The target was the ChsH2 rubredoxin-like zinc ribbon domain-containing protein from Pseudomonadota.

Target sequence: MEKLFVQKCSNCNKFTFPKKYFCSECGNTEFEAISINEGKVEEISVIRHMLGQKDWKPRKIANIKTALGIYITAGIEDAAQVGDALYIYSDNGAPIGKLIEEK

Starting minibinder: NVYEKFKELLILLFGEEYEEEFDEVLGSYSEKELETIMRMFEKNGGAIEAIFAFYIQAGPSPEEIENDPELKAMYEKMISNYSNIMKELNQ

Co-folded model of the target and the binder:
């Protein structure tokens, strides 16, 4: 499990995720990586089919609102519901959210 | 309509030659599902950027792409089209 980083534009300070080659606001190419590890599920959907992927299995995804005010779109476990607090991390480049359990 | 908006974004990213495949993918969703996904992507810094990033992050591995010439051609075109779109938006 790896830390998840969002990117802050060094010129205009816009946060973006995932990492981009160019800032969509100002075109700057330099970013500061900011670690983020928690958020709250705001919306849930299911992606059932992806172009070019023959064996895609339906995956539950969520927009997870972070303390920085931006959203992370991540794969989530079936038990997660709107309003749940999630631990978020990177798994082989894929953002994943897991329920914060047994605290 | 959200279906046509999604289809237009996929055409911009992948090209017109995949239009029938776009209809197959998008037709598997209800209008409400597409509205939810589009809204989610738009909150993520712009819909076309989110779709591109999702395909890079959640799509096939570089090894899978390299070993499938049709998939490789599709992804190379997507990457090239995205780069051109971003250059135009920043001008």
């Amino acid at each position: 499990m790896e830390k998840l980083f969002v990117q802050k534009c060094s010129n205009c300070n816009k946060f973006t995720f995932p990492k981009k080659y160019f800032c969509s606001e100002c075109g700057n190419t330099e970013f500061e990586a900011i670690s983020i590890n928690e958020g709250k599920v705001e919306e849930i959907s299911v992606i059932r089919h992806m172009l070019g992927q023959k064996d895609w299995k339906p995956r539950k995804i969520a927009n997870i609102k972070t303390a920085l005010g931006i959203y992370i779109t991540a794969g989530i476990e079936d038990a997660a519901q709107v309003g749940d607090a999630l631990y978020i991390y990177s798994d082989n480049g894929a953002p994943i959210g897991k329920l914060i359990e047994e605290k | 309509n959200v279906y046509e908006k999604f289809k237009e974004l996929l055409i911009l990213l992948f090209g017109e030659e995949y239009e029938e495949e776009f209809d197959e993918v998008l037709g598997s969703y209800s209008e409400k599902e597409l509205e939810t996904i589009m809204r989610m992507f738009e909150k993520n810094g712009g819909a076309i950027e989110a779709i591109f990033a999702f395909y890079i992050q959640a799509g096939p591995s570089p090894e899978e792409i390299e070993n499938d010439p049709e998939l490789k051609a599709m992804y190379e075109k997507m990457i090239s089209n995205y780069s051109n779109i971003m250059k135009e938006l920043n001008q």

All structures and changes in binding were computed, not measured.

## Mutant 1: F54V

F54V, in binder helix 4, performed on a par with the starting design in silico. Phe54 had rested against target Met50, whereas the shorter valine only grazed target Ile47 and Met50. The reduced hydrophobic contact carried no evident penalty, and the starting design remained the template.

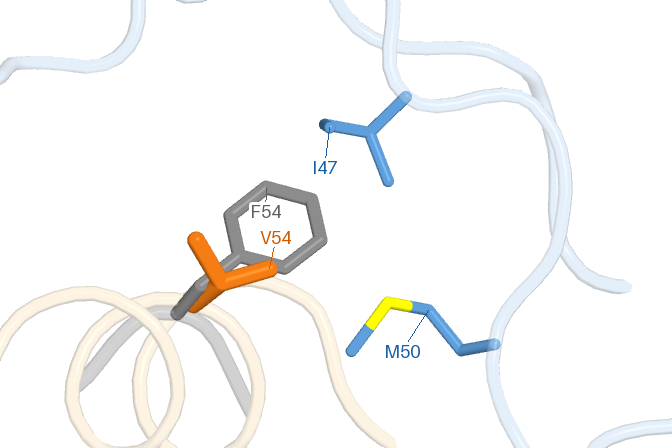
F54V near target Ile47 and Met50, with the old binder overlaid on the new pose, the old side chain in gray, the new one in orange and target residues in blue. These views use one predicted model apiece and draw its polar contacts as dashes; only those that persist from model to model count as bonds in the text.

## Mutant 2: Y29Q

Y29Q, in the loop between binder helices 2 and 3, outperformed the template by a wide margin in silico and replaced it. Tyr29 had hydrogen-bonded to the backbone of target Arg48 and His49. Glutamine stayed against Arg48 but shifted its bonds to the backbone of target Val46 and Arg48.

Elsewhere, binder Glu33 gained a backbone hydrogen bond to target Ser45, and binder Val25 reached target Leu51, though some other contacts were lost. An amide can both donate and accept hydrogen bonds, which may have suited this exposed backbone in the surroundings this template provided.

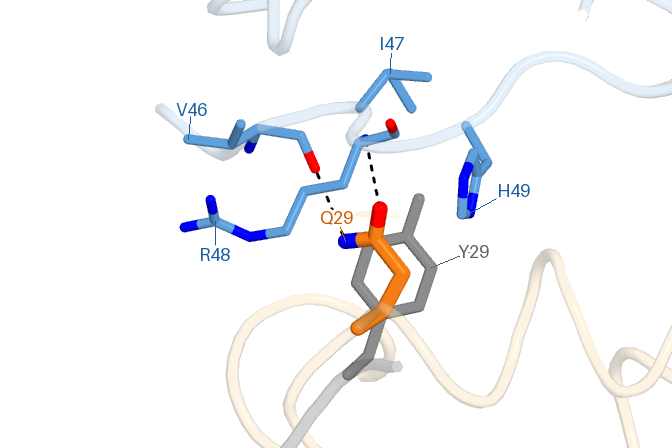
Y29Q beside target Val46, Ile47, Arg48 and His49.

## Mutant 3: N44Q

N44Q, in the loop after binder helix 3, made no appreciable difference in silico. Asn44 had hydrogen-bonded to target Thr73. The longer glutamine kept that bond, added one to the Thr73 backbone and reached target Phe17 and Pro18. These extra contacts brought no predicted advantage, so Asn44 was retained.

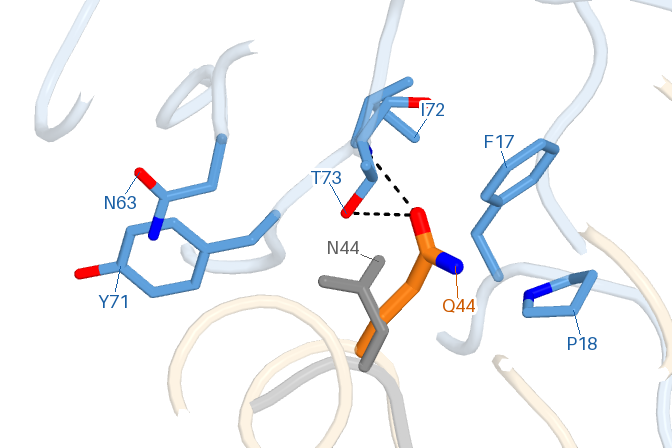
N44Q among target Phe17, Pro18, Asn63, Tyr71 and Thr73.

## Mutant 4: S28E

With S28E in binder helix 2, the mutant ran level with the template in silico. Ser28 had touched target His49 and hydrogen-bonded to it, while glutamate kept the contact without the bond. That bond therefore appeared dispensable, and the template was unchanged.

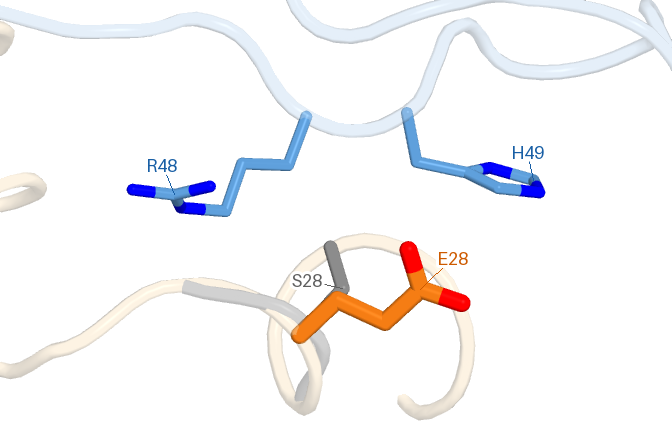
S28E next to target Arg48 and His49.

## Mutant 5: A58F

A58F, in binder helix 4, outperformed the template in silico and was carried forward. Ala58 had only brushed target Met50, Gln53 and Trp56. The phenyl ring settled among target Trp56, Arg59, Ala74, Gly75, Ala94 and Pro95, and binder Met40 regained a backbone hydrogen bond to target Asn63. The gain probably came from covering a largely nonpolar patch beyond the reach of a methyl group.

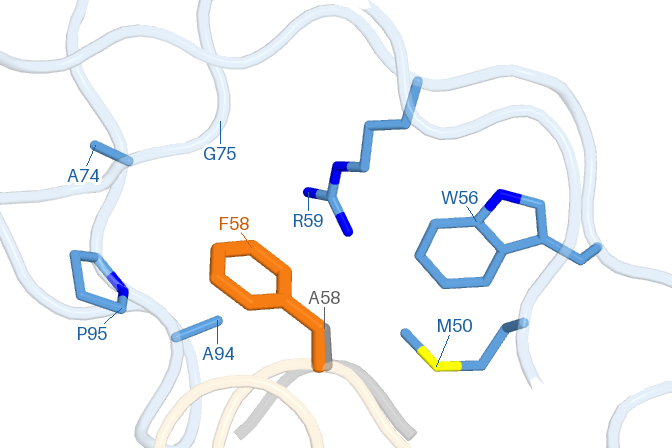
A58F with target Trp56, Arg59, Ala74, Gly75, Ala94 and Pro95.

## Mutant 6: S28A

S28A matched the template in silico and was not kept. Alanine, lacking a hydroxyl, gave up the hydrogen bond from binder helix 2 to target His49 but still lay against that residue. This again suggested that the bond contributed little.

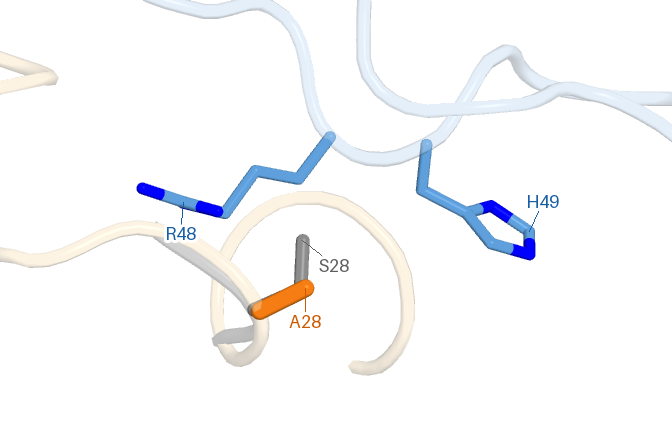
S28A alongside target Arg48 and His49.

## Mutant 7: A53D

The mutant carrying A53D in binder helix 4 outperformed the template in silico and took its place. Aspartate preserved the contact that alanine had made with target Pro18 and added a salt bridge to target Lys20. Pairing a carboxylate with this lysine was a plausible source of the improvement.

Other shifts may have contributed: binder Phe54 reached target Ile61, and binder Tyr55 and Ser83 hydrogen-bonded to the target's Leu51 backbone and Tyr21, respectively. Losses included a backbone hydrogen bond from binder Gly45 to target Lys20.

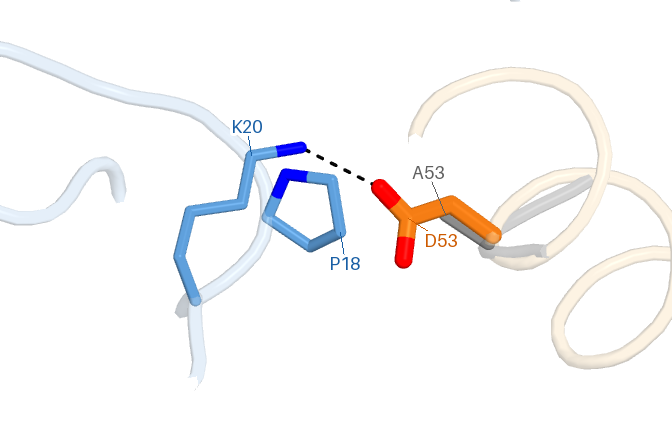
A53D near target Pro18 and Lys20.

## Mutant 8: Q29Y

Q29Y, which restored the binder's original loop residue, was about even with the template in silico, and Gln29 stayed. Tyrosine kept the contact and backbone bond with target Arg48 but lost the bond to target Val46. Binder Glu33 also lost its bond to target Ser45.

The contacts did not explain why reversing a large gain cost so little. Possibly, with Phe58 and Asp53 present, the interface depended less on this loop.

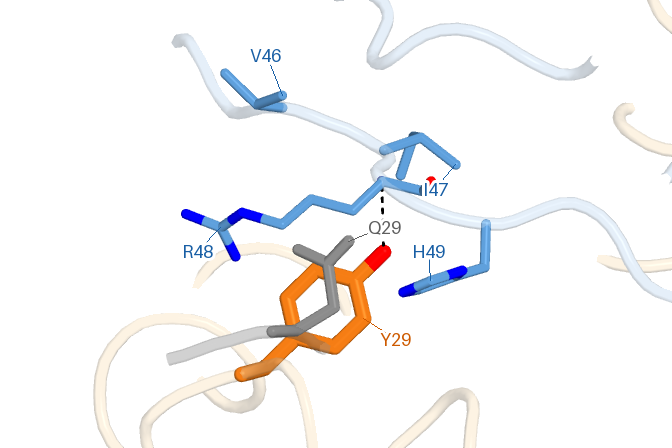
Q29Y along target Val46, Ile47, Arg48 and His49.

## Mutant 9: Y55I

Y55I, in binder helix 4, neither outperformed nor underperformed the template in silico. Tyr55 had lain against target Met50 and Leu51 and hydrogen-bonded to the Leu51 backbone. Isoleucine made only glancing contact with Met50. Binder Phe54 newly met target Thr73, which may have offset part of the loss. Tyrosine was retained.

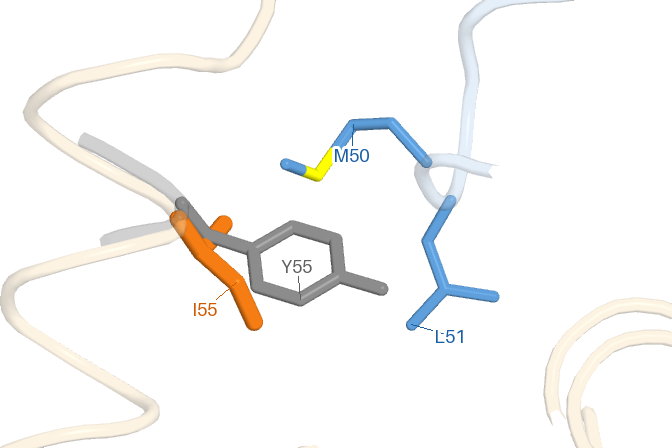
Y55I beside target Met50 and Leu51.

## Mutant 10: Q29W

Q29W underperformed the template in silico and was dropped. Tryptophan lay across target Ile47 and Arg48 but made none of the glutamine's hydrogen bonds to the target backbone. Binder Ile37 and Phe54 also lost contact with target Ile47 and Ile61, respectively, although new hydrogen bonds formed elsewhere. Since glutamine and tyrosine had both bonded to the Arg48 backbone, losing that anchor for the binder loop was a likely cause.

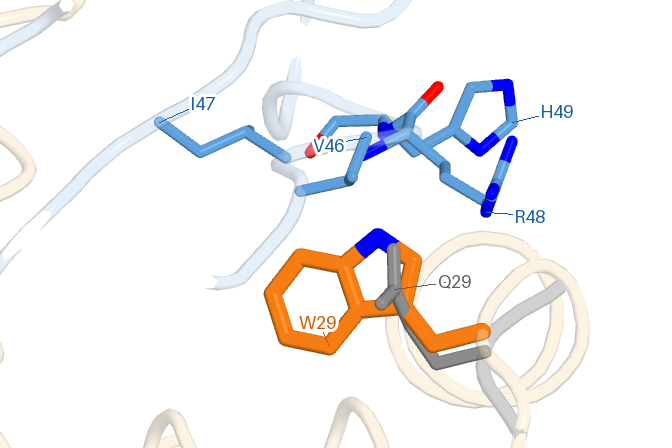
Q29W with target Val46, Ile47, Arg48 and His49.

## Mutant 11: S28E

S28E, now on the template containing Phe58 and Asp53, left performance in silico essentially unchanged. This time glutamate preserved both the serine's contact with target His49 and a hydrogen bond to it. With or without that bond, this helix 2 position seemed tolerant, and Ser28 remained.

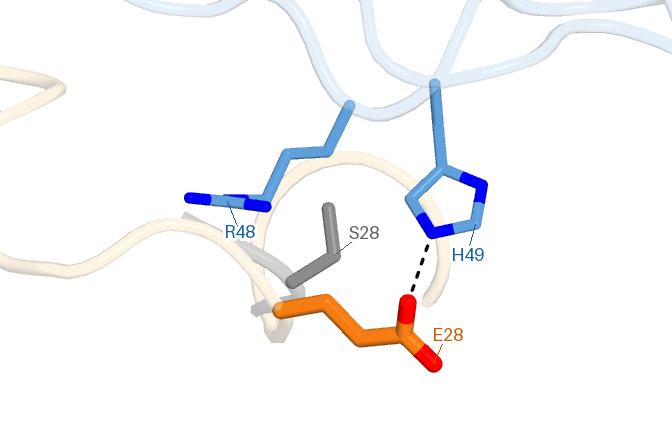
S28E near target Arg48 and His49.

## Mutant 12: M40K

With M40K in binder helix 3, the mutant heavily underperformed the template in silico and was discarded. Met40 had nestled among target Glu43, Ile61, Ala62 and Asn63, with a backbone hydrogen bond to Asn63. Lysine formed a salt bridge with Glu43 and a hydrogen bond to target Ser45, but lost the Ile61 contact and the Asn63 bond.

Stripping water from a charged group is costly. The new polar partners probably could not repay that cost or replace the methionine's hydrophobic fit against the target strands.

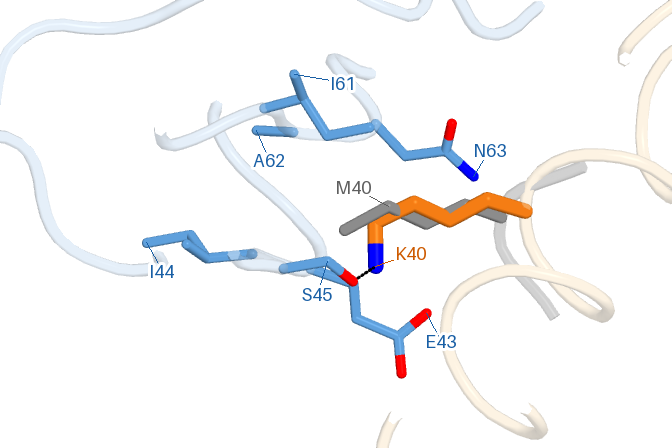
M40K among target Glu43, Ile44, Ser45, Ile61, Ala62 and Asn63.

## Mutant 13: R39N

R39N, also in binder helix 3, gave much the same result as the template in silico. Arg39 had leaned on target Glu43 and formed a salt bridge with it, whereas asparagine offered a neutral hydrogen bond. A polar partner seemed sufficient here, and Arg39 was left in place.

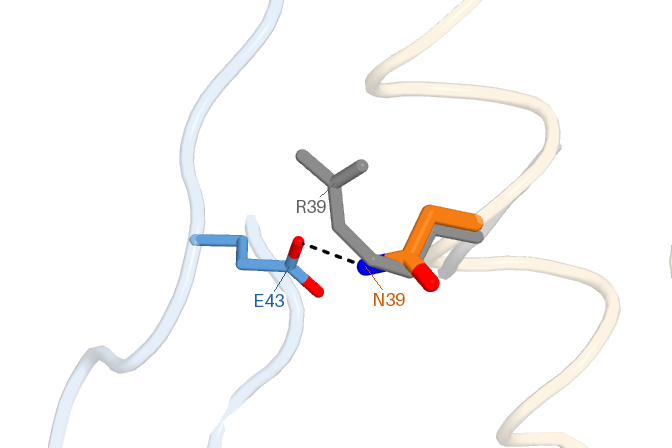
R39N next to target Glu43.

## Mutant 14: M74I

M74I, in binder helix 6, roughly tied with the template in silico and was not adopted. Methionine had covered target Leu51 and Gly52, while the shorter, branched isoleucine reached only Leu51. Keeping a hydrophobic group against that leucine may have been enough.

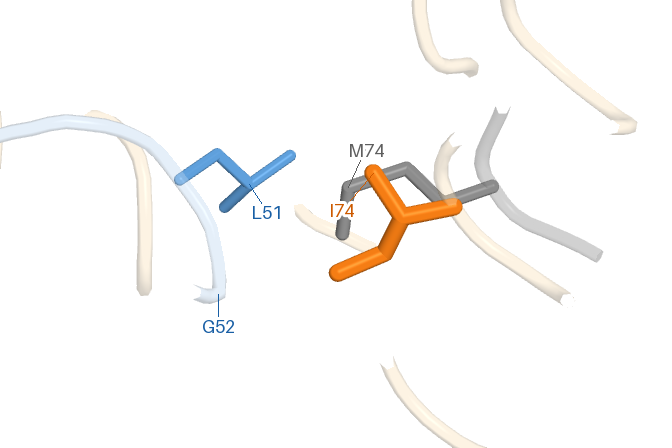
M74I beside target Leu51 and Gly52.

## Mutant 15: S83M

S83M, further along binder helix 6, produced no clear change in silico. The serine's hydrogen bond to target Tyr21 gave way to nonpolar contact from methionine. Tyrosine offers both a hydroxyl and a ring, so the exchange may have been an even one. The template kept Ser83.

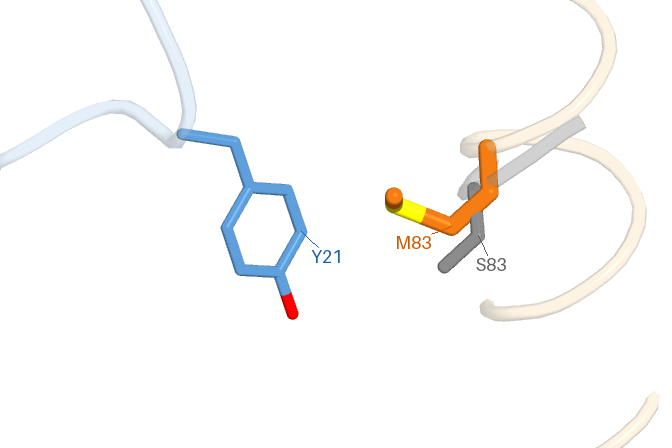
S83M alongside target Tyr21.

## Mutant 16: Q57I

Q57I, in binder helix 4, underperformed the template in silico and was set aside. Gln57 had sat against target Pro95, whereas isoleucine met target Phe17, Pro18 and Ala94. Meanwhile, binder Phe54 lost target Ile61, binder Glu21 lost target Leu51, and binder Tyr55 lost its bond to the Leu51 backbone. The branched side chain may have altered how the helix was seated, at its neighbors' expense.

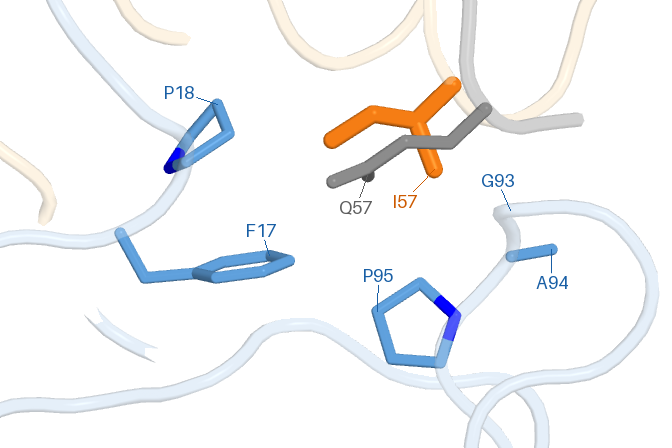
Q57I with target Phe17, Pro18, Gly93, Ala94 and Pro95.

## Final design

The best design was Y29Q+A53D+A58F. It far outperformed the starting minibinder in silico, and its interface was predicted with confidence.

Final sequence: NVYEKFKELLILLFGEEYEEEFDEVLGSQSEKELETIMRMFEKNGGAIEAIFDFYIQFGPSPEEIENDPELKAMYEKMISNYSNIMKELNQ

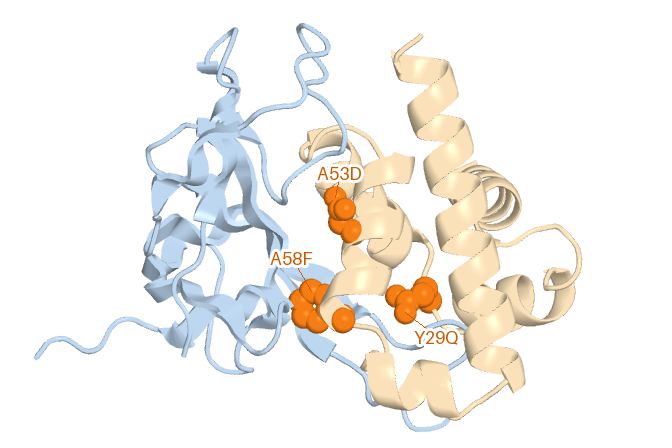
The whole final complex, with the target in pale blue, the binder in pale orange and the side chains of Y29Q+A53D+A58F as orange spheres.

## What the target wants from a binder

The predictions favored a large aromatic side chain at binder position 58, against target Trp56 and Pro95, and an aspartate at 53, facing target Lys20. At binder position 40, they strongly preferred methionine to lysine on the strands around target Ile61. At 29, they favored a side chain able to hydrogen-bond to the target Arg48 backbone: glutamine was far ahead initially, although tyrosine matched it once Phe58 and Asp53 were present.

In the final model, binder Phe14, Phe22, Val25, Tyr55 and Met74 also formed a hydrophobic surround for target Leu51. Binder positions 28, 39, 44, 54, 55, 74 and 83 tolerated the single substitutions tried, without benefit.

The predictions disfavored lysine at 40, tryptophan at 29 and isoleucine at 57. Each made new contacts while existing ones were lost, so an added contact is best judged together with its effect on the rest of the modelled interface.